Single replacements in a minibinder against 3-hexulose-6-phosphate synthase

The target is 3-hexulose-6-phosphate synthase from Geomicrobium. The site is a patch of loops with adjoining stretches of helix and strand, where charged and nonpolar side chains lie among accessible backbone groups.

Target sequence: MKLQLALDRLDWDECFRIVYEVDEYIDIVEIGTGVIKEYGMSIVRELRKAFPHHILLADMKICDAGRHEATQAFASGADIATVMAFAPPATIQETIVTAREHGAEMMVDLLGVSERNKVEEINELQPDYLGLHVGKDEQKTGKKADSPFAFVEGMTLKKAIAGGITLETLPDVSRHQPDIVIVGSALTKATNPKQVAKEMKAILKENKNG

Starting minibinder, 65 residues: GFLMDMARKYFAQMDEDELEEAFEAFLKENGVELDEDDDVDMSEDEQIELFQKFRKEYRKAKRAQ

Folding the sequences together gives this model.
């Protein structure tokens, strides 16, 4: 399991400071949509330069112009970019083709998708990752089948999970054996981000043998 | 050196047994020789660019099962 740091609601200097602080314990640096909107591809290029060993994910949330926007991310040094599951299938396919041309990968962000048949359509396009979200408890069926992991059950694509993950919730999340665990504020707002990242990585290592 | 320090961090994160051998083969194919201290006669920017080239080529090759 890989630990992904999500850089959201941070200015330029804060992005670099937090990555330097947690460097030893994270596997993926996500450049959040809001950070990209503020600084554009310039922050992607500079993070690539400062952290050449890290996997960089640009949370582009592509909805249209898939080849163009995916090219912007990959040419700037991102290893992974995101496209929304509700984007036209042709747009999603163009991002995947573009990723293949650049030796890069696509994550399909399942935010806003509530239908299993839509996820099955996405699975047929064969992206590299499905981006899952710990959903709000709006459906009180009482079954574990309502979990984000049940929503994609039987699919062999790599899975990333996000949504309010903390040290306290991480053990339960990691029992599902996601390929990527995405953590934002629990790291970026921590008093000691390095120590929190170390503890998270230790939990992920303990649970990798599912 | 800088190149090998960067590469070893990446290898540890990826946890793929064949990565180090693939990188050694890549350096040989590109005419890059490491000295006794694992240093190369290249700027840091050039070493970063070389390493990103390796990562892209490696991922393309892995995907082409």
């Amino acid at each position: 399991m890989k630990l992904q740091l999500a850089l959201d609601r941070l200015d330029w200097d804060e992005c670099f400071r937090i990555v330097y602080e947690v460097d030893e314990y994270i596997d993926i640096v996500e450049i959040g949509t809001g950070v990209i909107k503020e600084y554009g591809m310039s922050i992607v290029r500079e993070l690539r330069k400062a952290f050449p060993h890290h996997i960089l994910l640009a949370d582009m949330k592509i909805c249209d112009a898939g080849r163009h926007e995916a090219t912007q991310a990959f040419a700037s040094g991102a290893d992974i970019a995101t496209v929304m599951a509700f984007a036209p299938p042709a747009t999603i396919q163009e991002t995947i083709v573009t990723a293949r041309e650049h030796g890069a990968e696509m994550m399909v962000d399942l935010l806003g998708v509530s239908e299993r048949n839509k996820v099955e359509e996405i699975n047929e396009l064969q992206p590299d990752y499905l981006g899952l979200h710990v959903g709000k408890d709006e459906q009180k069926t009482g079954k574990k089948a309502d979990s984000p992991f049940a929503f994609v059950e039987g699919m062999t694509l790599k899975k990333a999970i996000a949504g309010g993950i903390t040290l306290e919730t991480l053990p339960d999340v990691s029992r599902h054996q996601p390929d990527i665990v995405i953590v934002g504020s629990a790291l970026t707002k921590a008093t000691n981000p390095k120590q929190v990242a170390k503890e998270m990585k230790a939990i992920l290592k303990e649970n990798k043998n599912g | 050196g800088f190149l090998m320090d960067m590469a070893r961090k990446y290898f540890a994160q990826m946890d793929e047994d064949e990565l180090e051998e693939a990188f050694e083969a890549f350096l040989k194919e590109n005419g890059v020789e490491l000295d006794e201290d694992d240093d190369v006669d290249m700027s840091e920017d050039e070493q970063i660019e070389l390493f990103q080239k390796f990562r892209k080529e490696y991922r393309k090759a892995k995907r082409a099962q």

All structures and binding effects described here are computed predictions rather than measurements.

The starting binder meets the site with its first and third helices. From helix 1, M6, K9 and Y10 gather around target H53, Q13 hydrogen-bonds to target H54 and the I26 backbone, and M14 rests on target I55. From helix 3, I48 and Q52 engage target P52, while R55 and R59 form salt bridges with target D79. Farther along, binder K60 lies against target E101 and G103, and binder R63 pairs with target D128. Each step makes one replacement in the binder and is compared with the current lead, initially this starting design.

Step 1, F51I, scores below the starting design. Both phenylalanine and isoleucine at this helix 3 position only graze target P52, but in the variant binder M6 loses its contact with target H53. The aromatic ring may help hold the binder's helices in register, a job for which a smaller, branched side chain would be less suited.

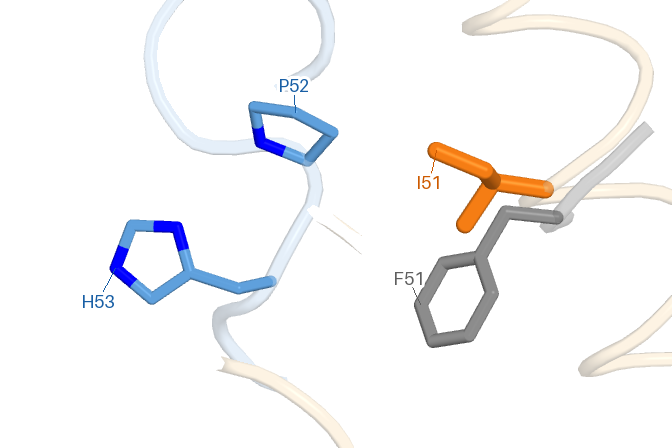
F51I is shown near target P52 and H53, with the old side chain in gray, the new one in orange and target residues in blue. Each close-up shows one of several predicted models, with close polar atoms joined by dashes; some don't hold up in repeat predictions, and the text doesn't count them.

In step 2, D45V is predicted to impair binding severely. Binder D45, early in helix 3, makes only marginal contact with target K49, yet the valine variant cannot be placed reliably on the target. So slight a contact does not explain the loss. Aspartate may stabilize the start of the helix or offer longer-range attraction to the lysine.

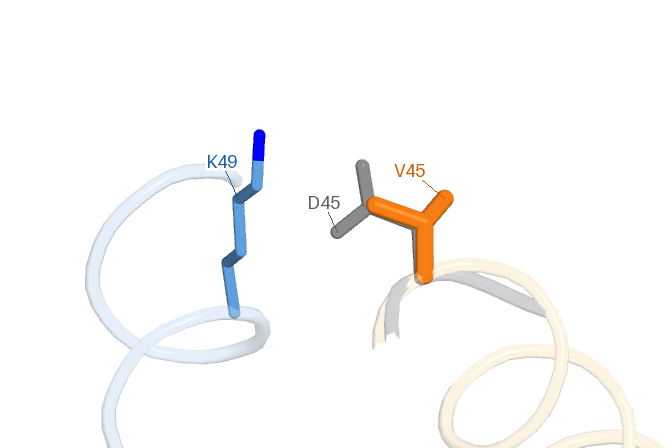
D45V is shown beside target K49, with the variant overlaid on the earlier design's pose.

Step 3 introduces D15E, which is expected to enhance affinity. In the loop after binder helix 1, aspartate scarcely reaches target K208, whereas glutamate forms a salt bridge with it. The charge is unchanged, so the gain probably comes from the extra methylene group bringing the carboxylate within pairing distance. This variant becomes the current lead.

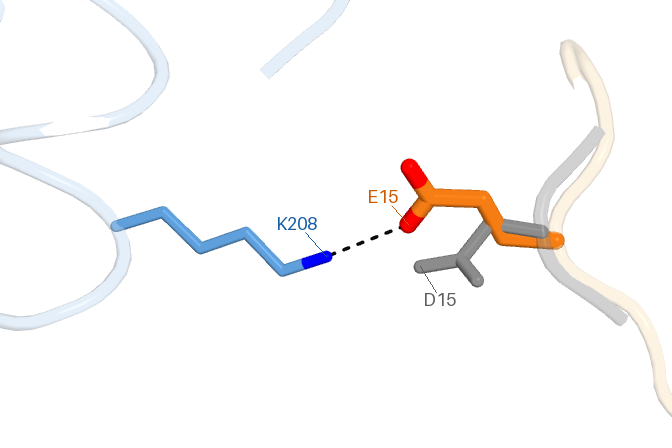
D15E is shown with target K208.

Q13M, in step 4, comes out ahead in the prediction. The glutamine on helix 1 hydrogen-bonds to target H54, while methionine settles against target D27, H54 and I55. Elsewhere, binder I48 gains contact with target K49, binder R59 loses its salt bridge to target D79, and binder R63 loses a hydrogen bond to the target A104 backbone. A flexible nonpolar chain appears to fit this surface better than an amide, and M13 is carried forward with E15.

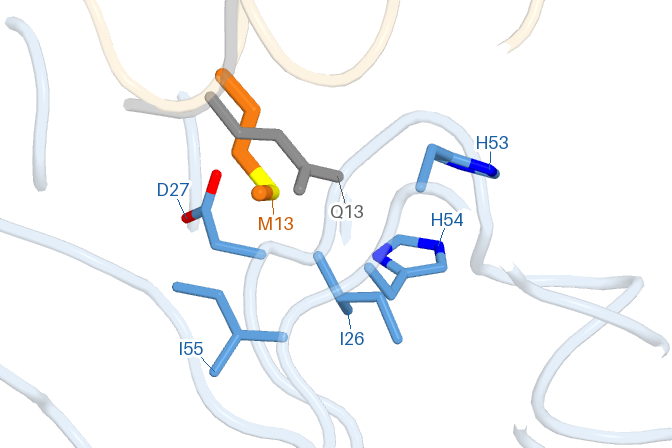
Q13M is shown among target I26, D27, H53, H54 and I55.

In step 5, R55G scores far below the current lead. Binder R55, on helix 3, forms a salt bridge with target D79 and hydrogen-bonds to the backbone of target P52 and H54, although it sits near the like charge of target R48. With glycine, no dependable binding arrangement emerges. The arginine is probably an anchor whose bonds outweigh the repulsion, and glycine may also loosen the helix.

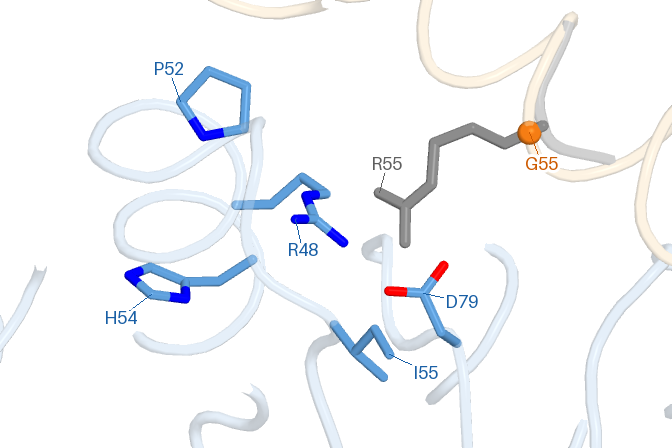
R55G is shown with target R48, P52, H54, I55 and D79.

Step 6, S43T, is predicted to be harmless, with no clear benefit. Neither side chain at this binder loop position keeps a contact with the target, so the added methyl group presumably has little to act on. The current lead retains serine.

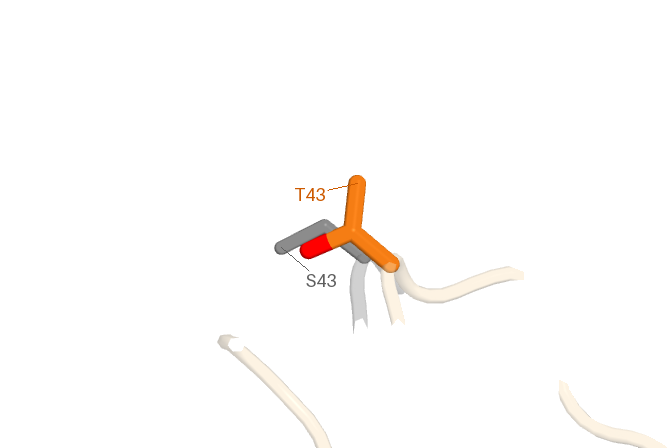
S43T is shown with no target residue close enough to draw.

Q52R, in step 7, is expected to reduce affinity. Binder Q52, on helix 3, lies against target R48 and hydrogen-bonds to the target P52 backbone. Arginine trades these contacts for a hydrogen bond to the target F74 backbone. The exchange appears unfavorable, perhaps in part because it brings another positive charge into the neighborhood of target R48.

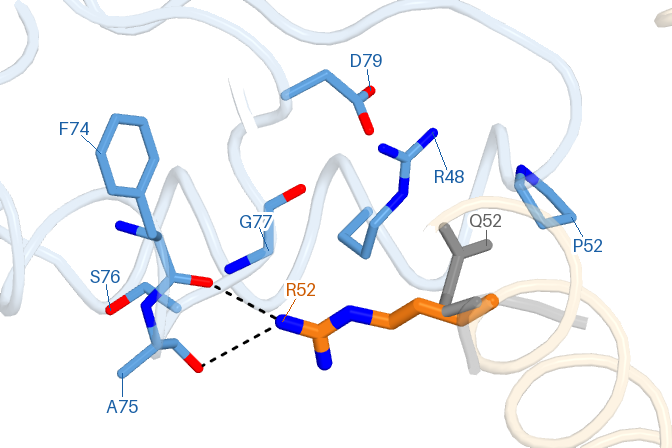
Q52R is shown with nearby target residues, including R48, P52, F74 and D79.

Step 8 places Q52E at the same position and comes out behind in the prediction. Glutamate only brushes target R48 and G77 and makes no bond to the target P52 backbone. Binder M13 also shifts from target I55 to H53, and binder R55 loses its bond to the target H54 backbone. Glutamate has nearly the shape of glutamine but lacks its hydrogen-bond donor. Together with Q52R, this suggests that a neutral amide suits the position better than either charge.

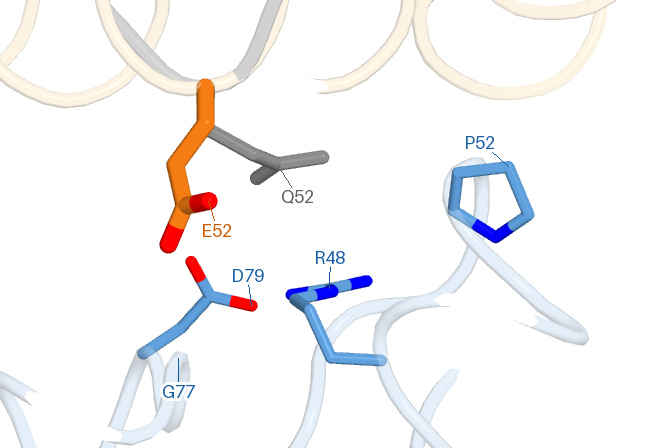
Q52E is shown near target R48, P52, G77 and D79.

In step 9, R59G is predicted to be very harmful. In the current lead, this helix 3 arginine simply rests on target G103, but the glycine variant has no well-defined placement on the target. The likely causes are the loss of that packing and the weak tendency of glycine to form helices, which this step cannot separate.

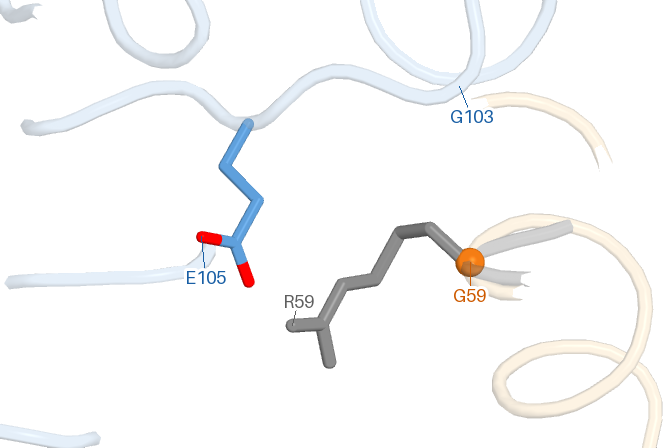
R59G is shown near target G103 and E105, with the variant superimposed on the earlier design's pose.

Step 10, F51S, scores below the current lead. The phenylalanine's light touch on target P52 gives way to no lasting contact. Binder Y10 leaves target H53, binder Q52 loses its bond to the target P52 backbone, and binder R55 gains contact with target H53 while losing its salt bridge to D79. As with isoleucine, the disturbance reaches other residues, which suggests that the ring supports the binding face indirectly.

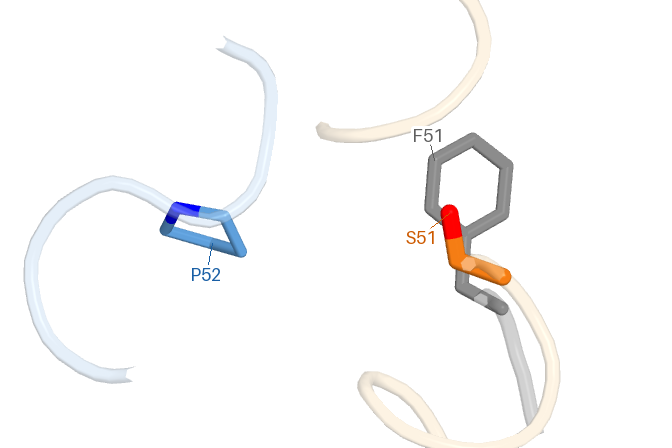
F51S is shown beside target P52.

With Y10T, step 11 is expected to reduce affinity sharply. Threonine on helix 1 still touches target H53, as tyrosine does. However, binder M13 loses target D27 and I55, and binder M14 also parts from I55. Binder R59 regains packing and a salt bridge with target D79, evidently without compensating. The large ring may set the position of helix 1 so that the methionines can reach the target.

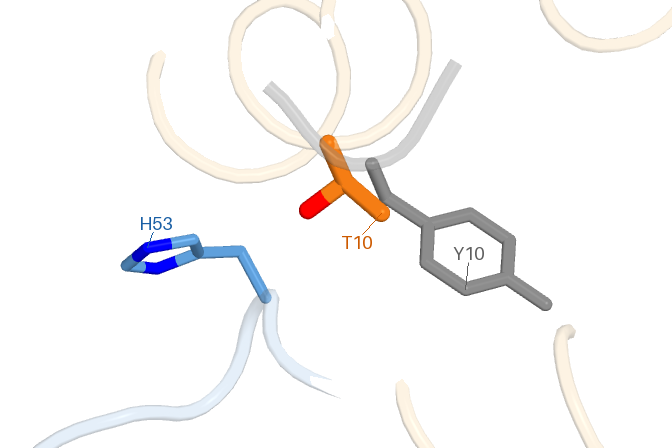
Y10T is shown with target H53.

In step 12, M14E is predicted to impair binding. The helix 1 methionine lies on target I55, whereas glutamate forms a salt bridge with target K2. Binder M13 moves from target I55 to H53, and binder R55 loses its bond to the target P52 backbone, while binder R59 gains bonds to target D79 and the G103 backbone. Nonpolar cover for target I55 seems to be worth more than these new polar contacts.

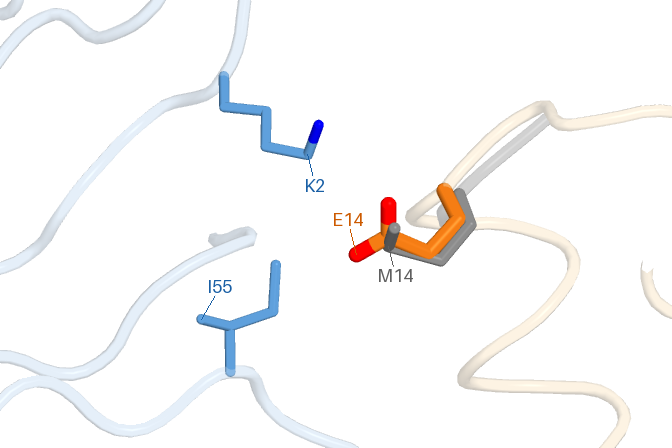
M14E is shown with target K2 and I55.

Step 13, K56R, is predicted to improve binding. The lysine on helix 3 only skims target F74, H102 and G103. Arginine hydrogen-bonds to the backbone of target F74 and A78 and lies against G103, probably because its broad guanidinium group can donate to separate carbonyls at once. Binder Q52 gives up its contacts with target R48 and P52, so these appear dispensable in this setting. R56 joins E15 and M13 in the current lead.

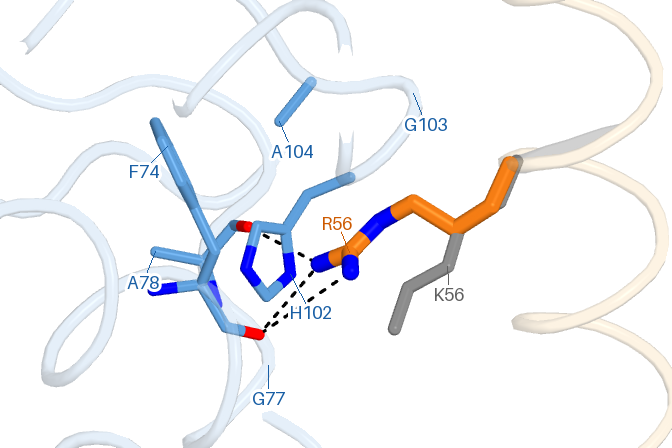
K56R is shown among target F74, G77, A78, H102, G103 and A104.

R63P, in step 14, comes out behind in the prediction. Near the end of helix 3, arginine forms a salt bridge with target D128 and lies along target R100 despite their like charges. Proline keeps no stable contact with the target. The lost interactions plausibly account for the result, and proline may also distort the end of the helix.

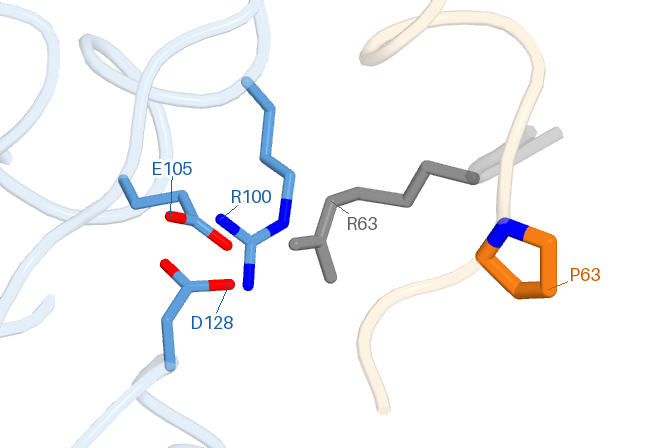
R63P is shown near target R100, E105 and D128.

In step 15, M13K scores below the current lead. Lysine keeps the contact with target H54 and hydrogen-bonds to the backbone of target D23 and I26, but it gives up the methionine's packing against target D27 and I55. In line with the earlier comparison against glutamine, this position seems to reward nonpolar fit more than hydrogen bonding.

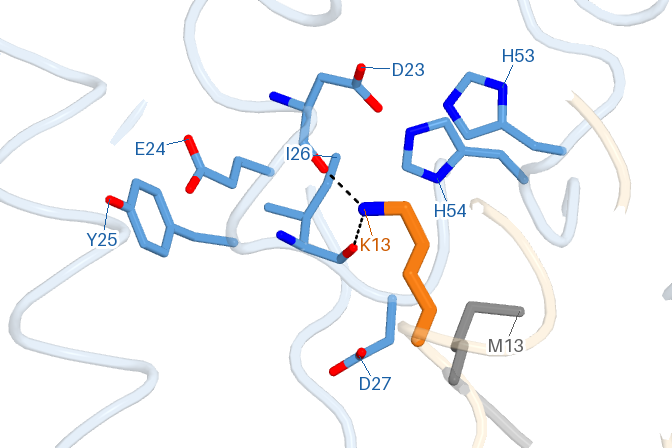
M13K is shown with nearby target residues, including D23, I26, D27 and H54.

Step 16, R59N, scores about level with the current lead. Asparagine preserves the packing against target G103 and adds a hydrogen bond to its backbone, while binder M14 loses contact with target I55. Set beside R59G, this suggests that the position needs a side chain but not necessarily a long or charged one. The current lead keeps arginine.

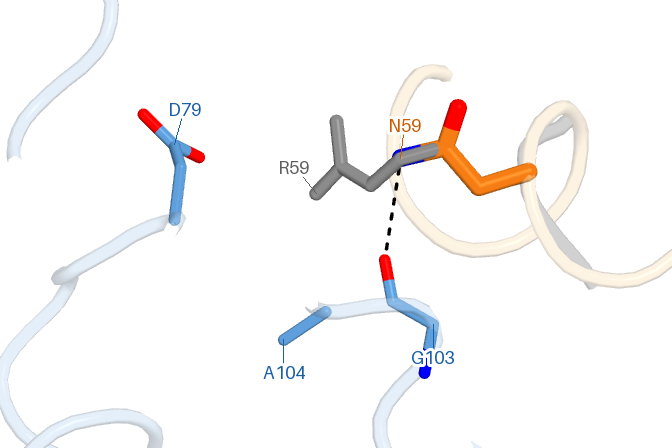
R59N is shown near target D79, G103 and A104.

The best design overall is Q13M+D15E+K56R. It scores far above the starting design, and its interface is predicted with confidence.

Final sequence: GFLMDMARKYFAMMEEDELEEAFEAFLKENGVELDEDDDVDMSEDEQIELFQKFRREYRKAKRAQ

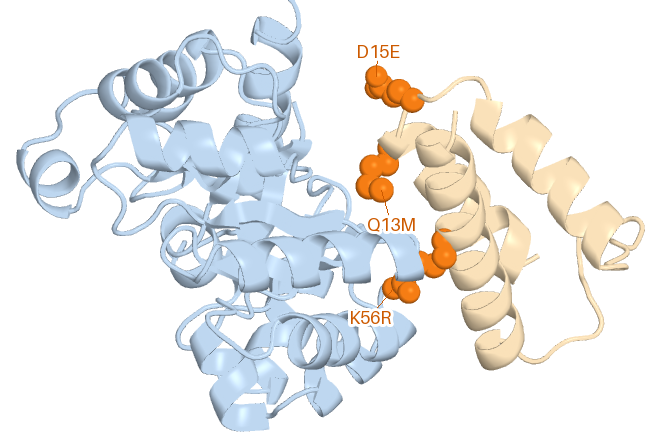
The final complex is shown with the target in pale blue, the binder in pale orange and the side chains of Q13M+D15E+K56R as orange spheres.

The predictions favor a binder that covers the target stretch from P52 to I55 with large nonpolar or aromatic side chains. On binder helix 1, this means tyrosine at position 10 and methionines at 13 and 14, followed by a glutamate at 15 that is long enough to reach target K208. On binder helix 3, they favor arginine at 55 for target D79 and the nearby backbone, at 56 for the backbone of target F74 and A78, and at 63 for target D128. Binder position 59 accepts either arginine or asparagine against target G103. Binder D45 and F51 are best retained despite their slight direct contact.

The predictions disfavor glycine at binder positions 55 and 59, proline at 63, valine at 45, smaller side chains at 10 and 51, and either charge at 52. They also argue against trading the nonpolar packing at 13 and 14 for a new hydrogen bond or salt bridge.